Scientist: A single tryptophan stands out among the many histidines at this site on S-adenosylmethionine decarboxylase proenzyme, from an Actinomycetes bacterium.

The target sequence is: MSPLAMPRLGRHVVADVDSCTHELLDDAAGLELLLREAARVAGATLLSAHHHRFEPFGASAMCVLSESHISIHTWPELGAATLDAYTCGDHADPRRAIDHVLRVLEPGGVRLVELARGGDSLESRPIPWPSSARA

The starting minibinder, of 64 residues, is: GKSPLEIAVENTMKAHIRFAEALLRYLRNGDDDDNDDDERDAIEAAQDWDRAIHELKAEIAKES

The two are predicted to dock like this:
């Protein structure tokens, strides 16, 4: 028991998505543009953005933010992607970034998870999608 | 050769890919939530990615 454990300083929200349109997931430059808009919606300050195309299919894109990041990696052949947003403090809201991207991708399935980071462990907790109307 | 900024971008993209793949394995092995190998891989990838992002931000600051 350790009541003096370090408090967690950031929020890391991850989406494991499936049943996305192949063309959306294979459009690396479009995914970068999407992440730039997600960063703006989340209230984050963008430092740089990057993308990479893979052969025969697939893309990664990321936005480096002043105190955080937003990124996506896709497997269009599976209709799948991993999307994540990490922020420190309360200024930017990583959930808003994730929500924005998911609304554009329109996945058939979503598992949304919050990761607890700050030590030697990685704890995951499922969170609802779409957000509860009351929450 | 590549500039330090270009190298930092490449390193960060590689770390991101490794993290995404490790995390997907960890999350999709849900019936075996105590699989320490997948969790450990995801933790190491996240730490490597944090380090790569820190270095990339330092290179970006030099370009100001």
């Amino acid at each position: 028991m350790s009541p003096l454990a370090m408090p967690r300083l950031g929020r890391h929200v991850v989406a494991d998505v499936d049943s996305c349109t192949h063309e959306l997931l294979d459009d690396a430059a479009g995914l970068e543009l999407l992440l730039r808009e997600a960063a703006r919606v989340a209230g984050a300050t963008l430092l740089s953005a990057h993308h990479h195309r893979f052969e025969p299919f697939g893309a990664s894109a990321m936005c480096v933010l002043s105190e955080s990041h937003i990124s996506i990696h896709t497997w269009p052949e599976l209709g799948a992607a991993t999307l994540d947003a990490y922020t420190c403090g309360d200024h930017a809201d990583p959930r808003r970034a994730i929500d924005h991207v998911l609304r554009v991708l329109e996945p058939g399935g979503v598992r949304l998870v919050e990761l607890a980071r700050g030590g030697d462990s990685l704890e995951s907790r499922p969170i609802p999608w779409p957000s509860s109307a009351r929450a | 050769g590549k500039s330090p900024l270009e190298i930092a971008v490449e390193n960060t993209m590689k770390a991101h890919i490794r993290f995404a793949e490790a995390l997907l394995r960890y999350l999709r092995n849900g019936d075996d939530d105590d699989n320490d190998d997948d969790e450990r891989d995801a933790i190491e990838a996240a730490q490597d990615w944090d380090r790569a992002i820190h270095e990339l931000k330092a290179e970006i600051a030099k370009e100001s």

How do they meet?

Colleague: Two binder helices lie across a surface made mostly of strands, with that tryptophan, the target's W75, beside the first helix. Every structure and binding verdict here comes from computation, not measurement.

Scientist: What about E21W, in the binder's first helix?

Colleague: E21 only grazes the target's W75. By the model, the variant is about as likely to bind as the starting design, which remains the parent sequence. The new ring does rest against W75, and the binder's Y26 and E39 pick up contacts with the target's L122, but these bring no evident benefit.

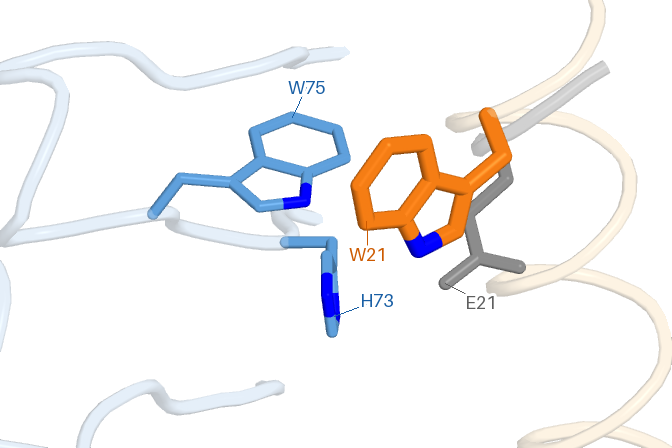
E21W beside the target's H73 and W75, with the old side chain gray, the new one orange and target residues blue. Here and below, any dashes link polar atoms that lie close in one sampled model; the text follows the consensus of the predictions, so the two can differ.

Scientist: And A46L, in the second helix?

Colleague: A46 makes a backbone hydrogen bond to the target's R117. With leucine, the model finds the design more likely to bind, and it becomes the parent sequence. L46 packs against R117, whose long hydrocarbon stem can suit a nonpolar neighbor. The Y26 and E39 contacts appear again, but since they did nothing for E21W, the leucine's own packing is the likelier explanation.

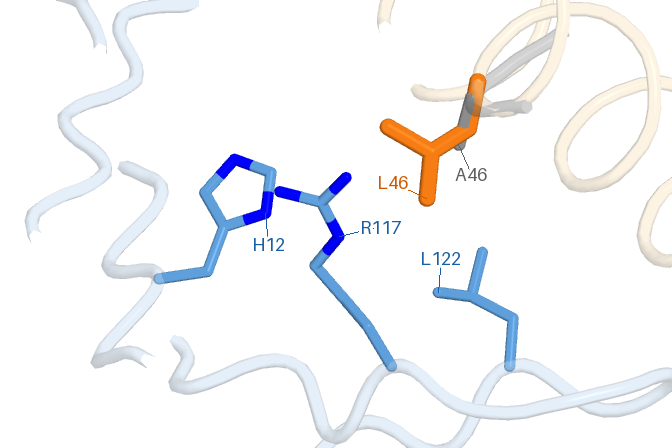
A46L with the target's H12, R117 and L122.

Scientist: How do A42W, I43S and W49Y fare together?

Colleague: In the second helix, A42 brushes the target's L122, I43 sits against S121 and L122, and W49 covers H69, S71 and D84. This variant is less likely to bind, by the model, so it is dropped. W42 reaches L115 and L122, and Y49 hydrogen bonds to all three of the old tryptophan's partners. However, S43 hardly meets L122, and Y26 and E39 lose hold of it. Weaker packing there may outweigh the new bonds, though no single mutation can be blamed.

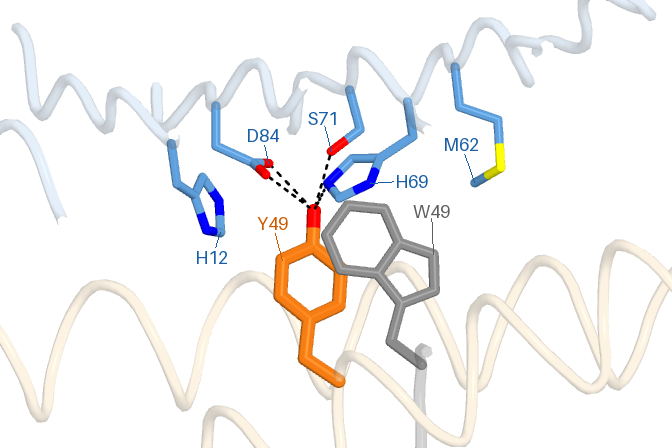
W49Y with the target's H12, M62, H69, S71 and D84.

Scientist: What happens with A20G, E39I and L46F?

Colleague: A20 lies against the target's H73, E39 hydrogen bonds to the backbone of L122, and L46 leans on R117. The model makes this combination far less likely to bind, and the parent sequence stays. No reliable bound arrangement emerges, so there are no new contacts to interpret. Glycine can destabilize a helix, isoleucine lacks glutamate's hydrogen bonding group, and phenylalanine may crowd its neighbors; any could contribute.

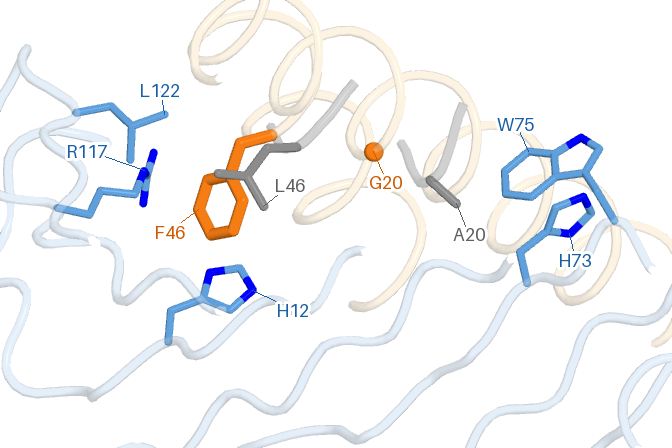
L46F and A20G with the target's H12, H73, W75, R117 and L122.

Scientist: What about W49F alone?

Colleague: It replaces the tryptophan lying over the target's H69, S71 and D84. The result is more likely to bind, by the model, and is carried forward. F49 keeps H69 and trades the two polar partners for M62. The binder's L46 also reaches the target's H12, and its K57 bonds to the backbone of S66. A smaller, wholly nonpolar ring plausibly fits better beside the methionine and lets the helix settle.

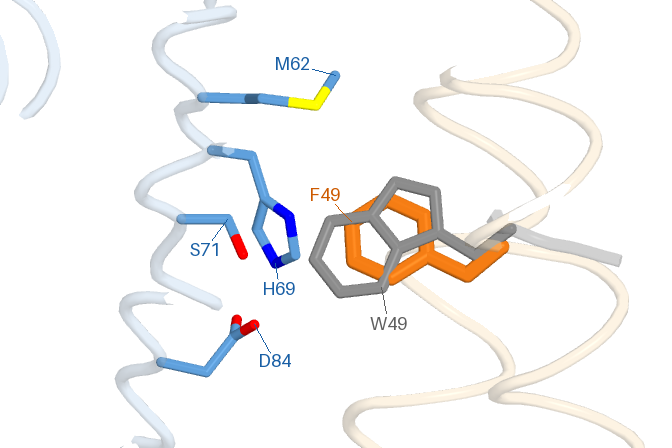
W49F with the target's M62, H69, S71 and D84.

Scientist: Suppose R18V, F19W and Q47N come together.

Colleague: Neither R18 nor Q47 has a lasting contact with the target, while F19, in the first helix, rests on its H12. According to the model, this variant is more likely to bind, so all three mutations enter the parent sequence. W19 packs against L115 and hydrogen bonds to D84, using a ring NH that phenylalanine lacks. The binder's Y26 gains the target's S124, and L27 gains V113, although E39 leaves S121. V18 and N47 still make no regular contact, which points to the tryptophan, but its contribution isn't isolated.

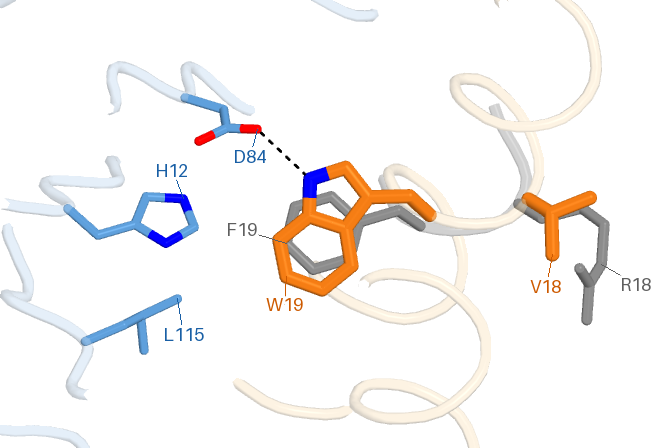
F19W and R18V with the target's H12, D84 and L115.

Scientist: How about Y26M, L27N and K57G?

Colleague: Y26 packs and hydrogen bonds at the target's L122 and S124. L27 covers V14 and V113, with a backbone bond to R111. In the other helix, K57 lies along L47 and V64 and bonds to the backbone of L65. Replacing all three leaves the design far less likely to bind in the model, and they are discarded. M26 retains only packing on L122, N27 bonds to D16 and R111 but abandons the valines, and G57 loses touch altogether. Giving up so much packing probably costs more than the asparagine's bonds return.

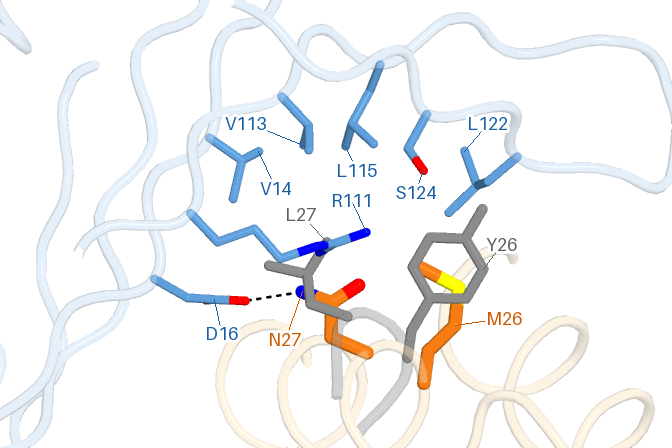
L27N and Y26M with the target's V14, D16, R111, V113, L115, L122 and S124.

Scientist: What does I53Q do?

Colleague: I53, in the second helix, rests against the target's H69. Glutamine makes the design less likely to bind, by the model, so isoleucine stays. Q53 actually adds a hydrogen bond to H69 and packing on M62, while the binder's Y26 loses its bond to S124. The local contacts don't explain the decline, though partly burying an amide may cost more in lost hydration than one bond repays.

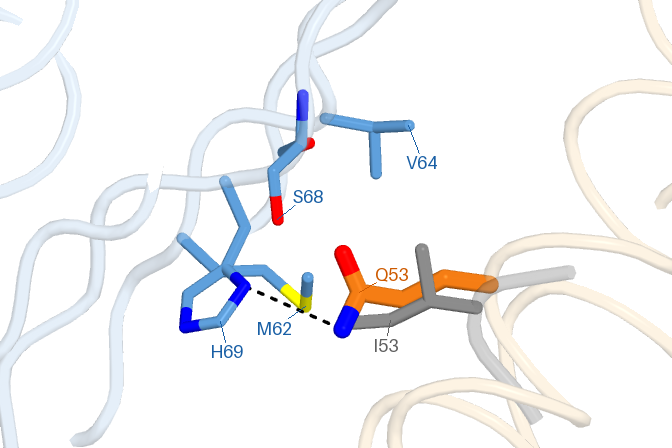
I53Q with the target's M62, V64, S68 and H69.

Scientist: And A20T by itself?

Colleague: The alanine's methyl group sits against the target's H73. The model rates the variant far less likely to bind, and it isn't kept. T20 touches both H73 and T82, and W19 gains H12, but the binder's L24 loses T82 and Y26 loses S124. I infer a close fit that is sensitive to side chain shape. Threonine's branching is also less comfortable in a helix.

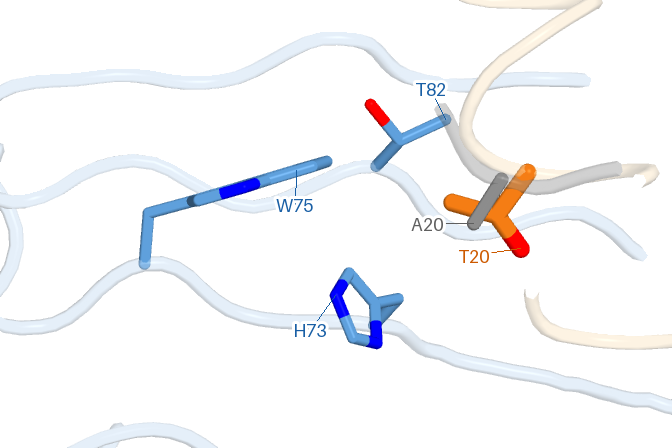
A20T with the target's H73, W75 and T82.

Scientist: What comes of Y26Q, R28K and F49Y?

Colleague: Y26 holds the target's L122 and S124, R28 forms a salt bridge with D16, and F49 lies on M62 and H69. Together the mutations give a design that is far less likely to bind, by the model; the parent sequence stands. Q26 scarcely reaches L122, and K28 loses the bridge despite keeping the charge. Y49 bonds to H69 and S71 but leaves M62. The binder's H16 also shifts from S60, S71 and H73 toward D84. Several anchors seem to loosen at once, so the cause can't be assigned to one.

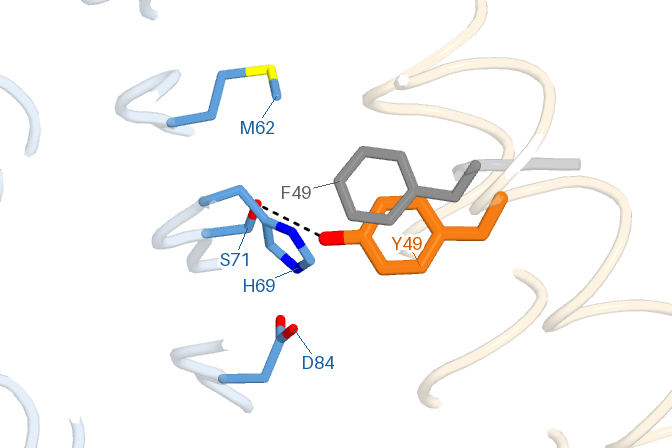
F49Y with the target's M62, H69, S71 and D84.

Scientist: What if the mutation is E21K?

Colleague: The glutamate still just skims the target's W75. The modelled likelihood of binding is essentially unchanged, and E21 remains. Lysine makes the same glancing contact. With both a large ring and a reversed charge tolerated, this position appears peripheral.

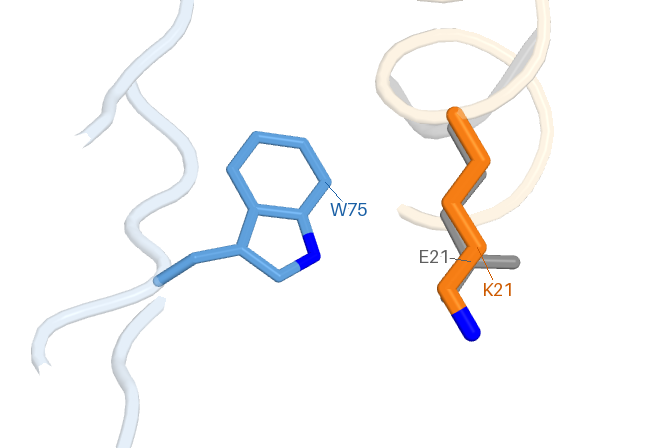
E21K beside the target's W75.

Scientist: Consider A20S, R28E and L46Q.

Colleague: A20 meets the target's H73, R28 pairs with D16, and L46 lies against H12 and R117. By the model, the variant is far less likely to bind, and it is set aside. S20 touches T82 instead of H73. E28 loses the salt bridge, as expected for an acid near an aspartate. Q46 bonds to R117 but gives up H12. The binder's H16 and W19 also lose their bonds to S71 and D84, respectively, though H16 gains one to D84. The damage may well be shared among the mutations.

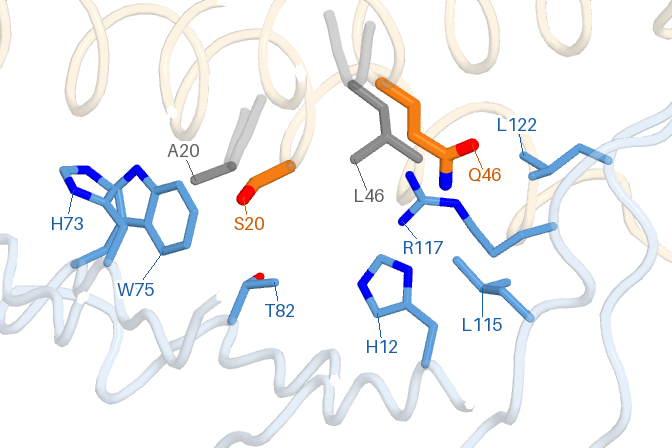
L46Q and A20S with the target's H12, H73, W75, T82, L115, R117 and L122.

Scientist: Where does M13I lead?

Colleague: M13, in the first helix, spreads over the target's H51, H52, S60 and M62. The model finds the variant neither more nor less likely to bind to any clear degree, so methionine is retained. I13 touches only H52, and the binder's F49 loses M62. The contacts don't explain why those losses cost so little.

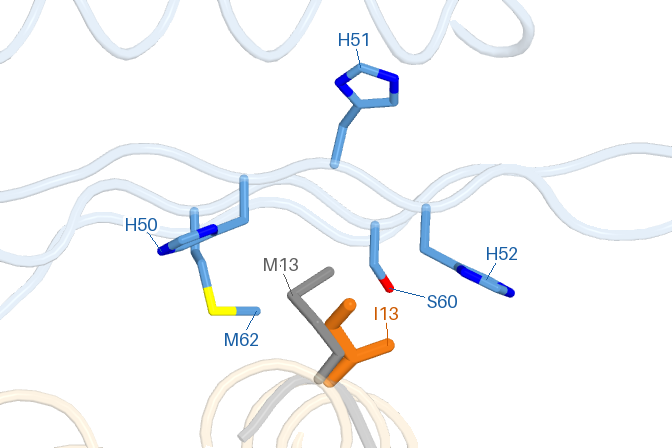
M13I with the target's H50, H51, H52, S60 and M62.

Scientist: What of L23A, R28A and F49L?

Colleague: L23 sits on the target's V14, R28 bridges to D16, and F49 covers M62 and H69. This set is far less likely to bind, going by the model, and none of it is adopted. Each replacement makes only a faint contact: A23 with T82, A28 with R111, and L49 with M62 and H69. The binder's M13 and L24 also lose M62 and T82, respectively. Smaller side chains probably leave gaps, with the missing salt bridge adding to the cost.

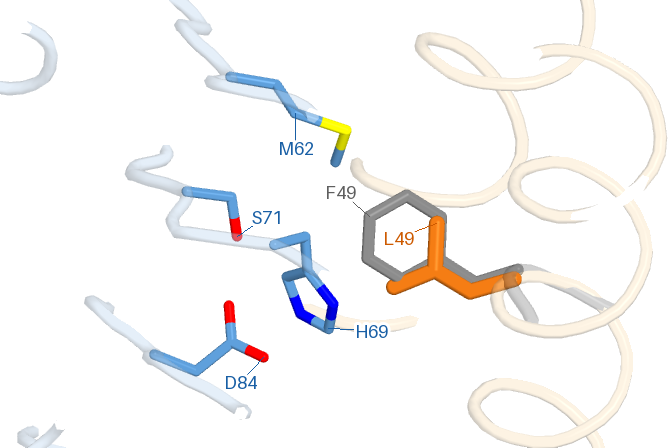
F49L with the target's M62, H69, S71 and D84.

Scientist: How does V9Y turn out?

Colleague: V9, early in the first helix, rests on the target's H50. With tyrosine, the design is less likely to bind, by the model, and valine is kept. Y9 holds H50 and adds a hydrogen bond to the backbone of H51, but the binder's M13 loses H51. The larger side chain may disturb the local fit, though that lost contact alone is a weak explanation, since M13I gives it up too.

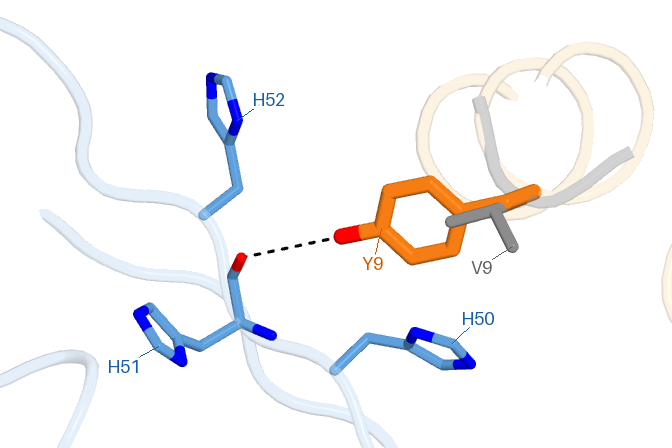
V9Y with the target's H50, H51 and H52.

Scientist: And I17L?

Colleague: I17 nestles against H73 and F54, a loop residue of the target. The variant comes out about equally likely to bind in the model, leaving the parent sequence as it is. L17 keeps both partners, while the binder's N47 gains a bond to R117 and Y26 loses one to S124. Either nonpolar shape apparently suits these two rings.

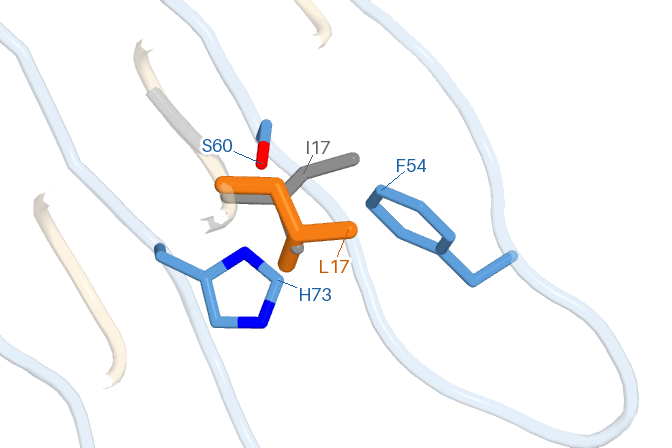
I17L with the target's F54, S60 and H73.

Scientist: What about V9T?

Colleague: It replaces the same valine against the target's H50. By the model, the chance of binding hardly moves, so V9 stays. T9 preserves the contact. Threonine resembles valine in shape, which suggests that size matters more than polarity here.

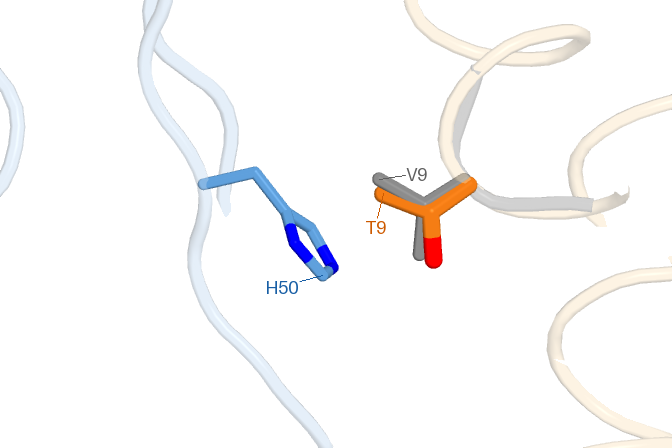
V9T beside the target's H50.

Scientist: Which design is best overall?

Colleague: The one carrying R18V, F19W, A46L, Q47N and W49F. By the model, it is far more likely to bind than the starting design, and its interface is predicted with confidence.

Its sequence is: GKSPLEIAVENTMKAHIVWAEALLRYLRNGDDDDNDDDERDAIEALNDFDRAIHELKAEIAKES

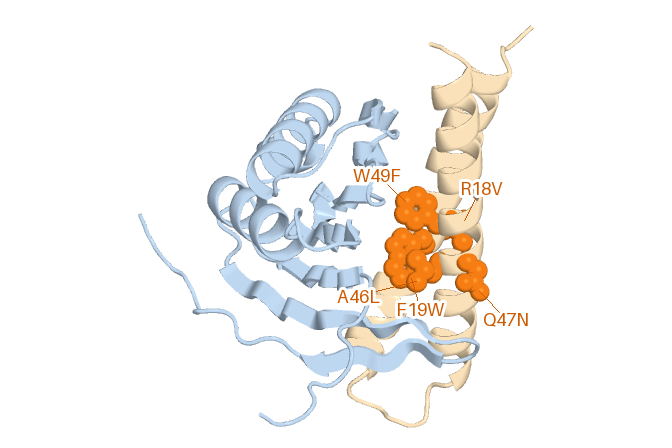
The final complex, with the target pale blue, the binder pale orange and side chains that differ from the start as orange spheres.

Scientist: So what does this target want from a binder?

Colleague: The predictions favor close nonpolar packing, supported by a few well placed polar groups. The clearest preferences are the binder's alanine at 20 against the target's H73, leucine at 46 against H12 and R117, phenylalanine at 49 over M62 and H69, and isoleucine at 53 on H69.

Evidence from combined mutations also favors W19 bonding to the target's D84, L23 and L27 on its valines, Y26 and I43 around L122, R28 paired with D16, and K57 along L47 and V64. The binder's H16, bonded to S60 and S71, and D50, paired with R117, belong to the predicted interface but are never varied.

Positions 13, 17 and 21 accept the replacements tried, and position 9 accepts a small polar one. The predictions discourage a bulky ring at 9, replacing the alanine at 20, shrinking several packing residues together, and trading a nonpolar fit for extra hydrogen bonds.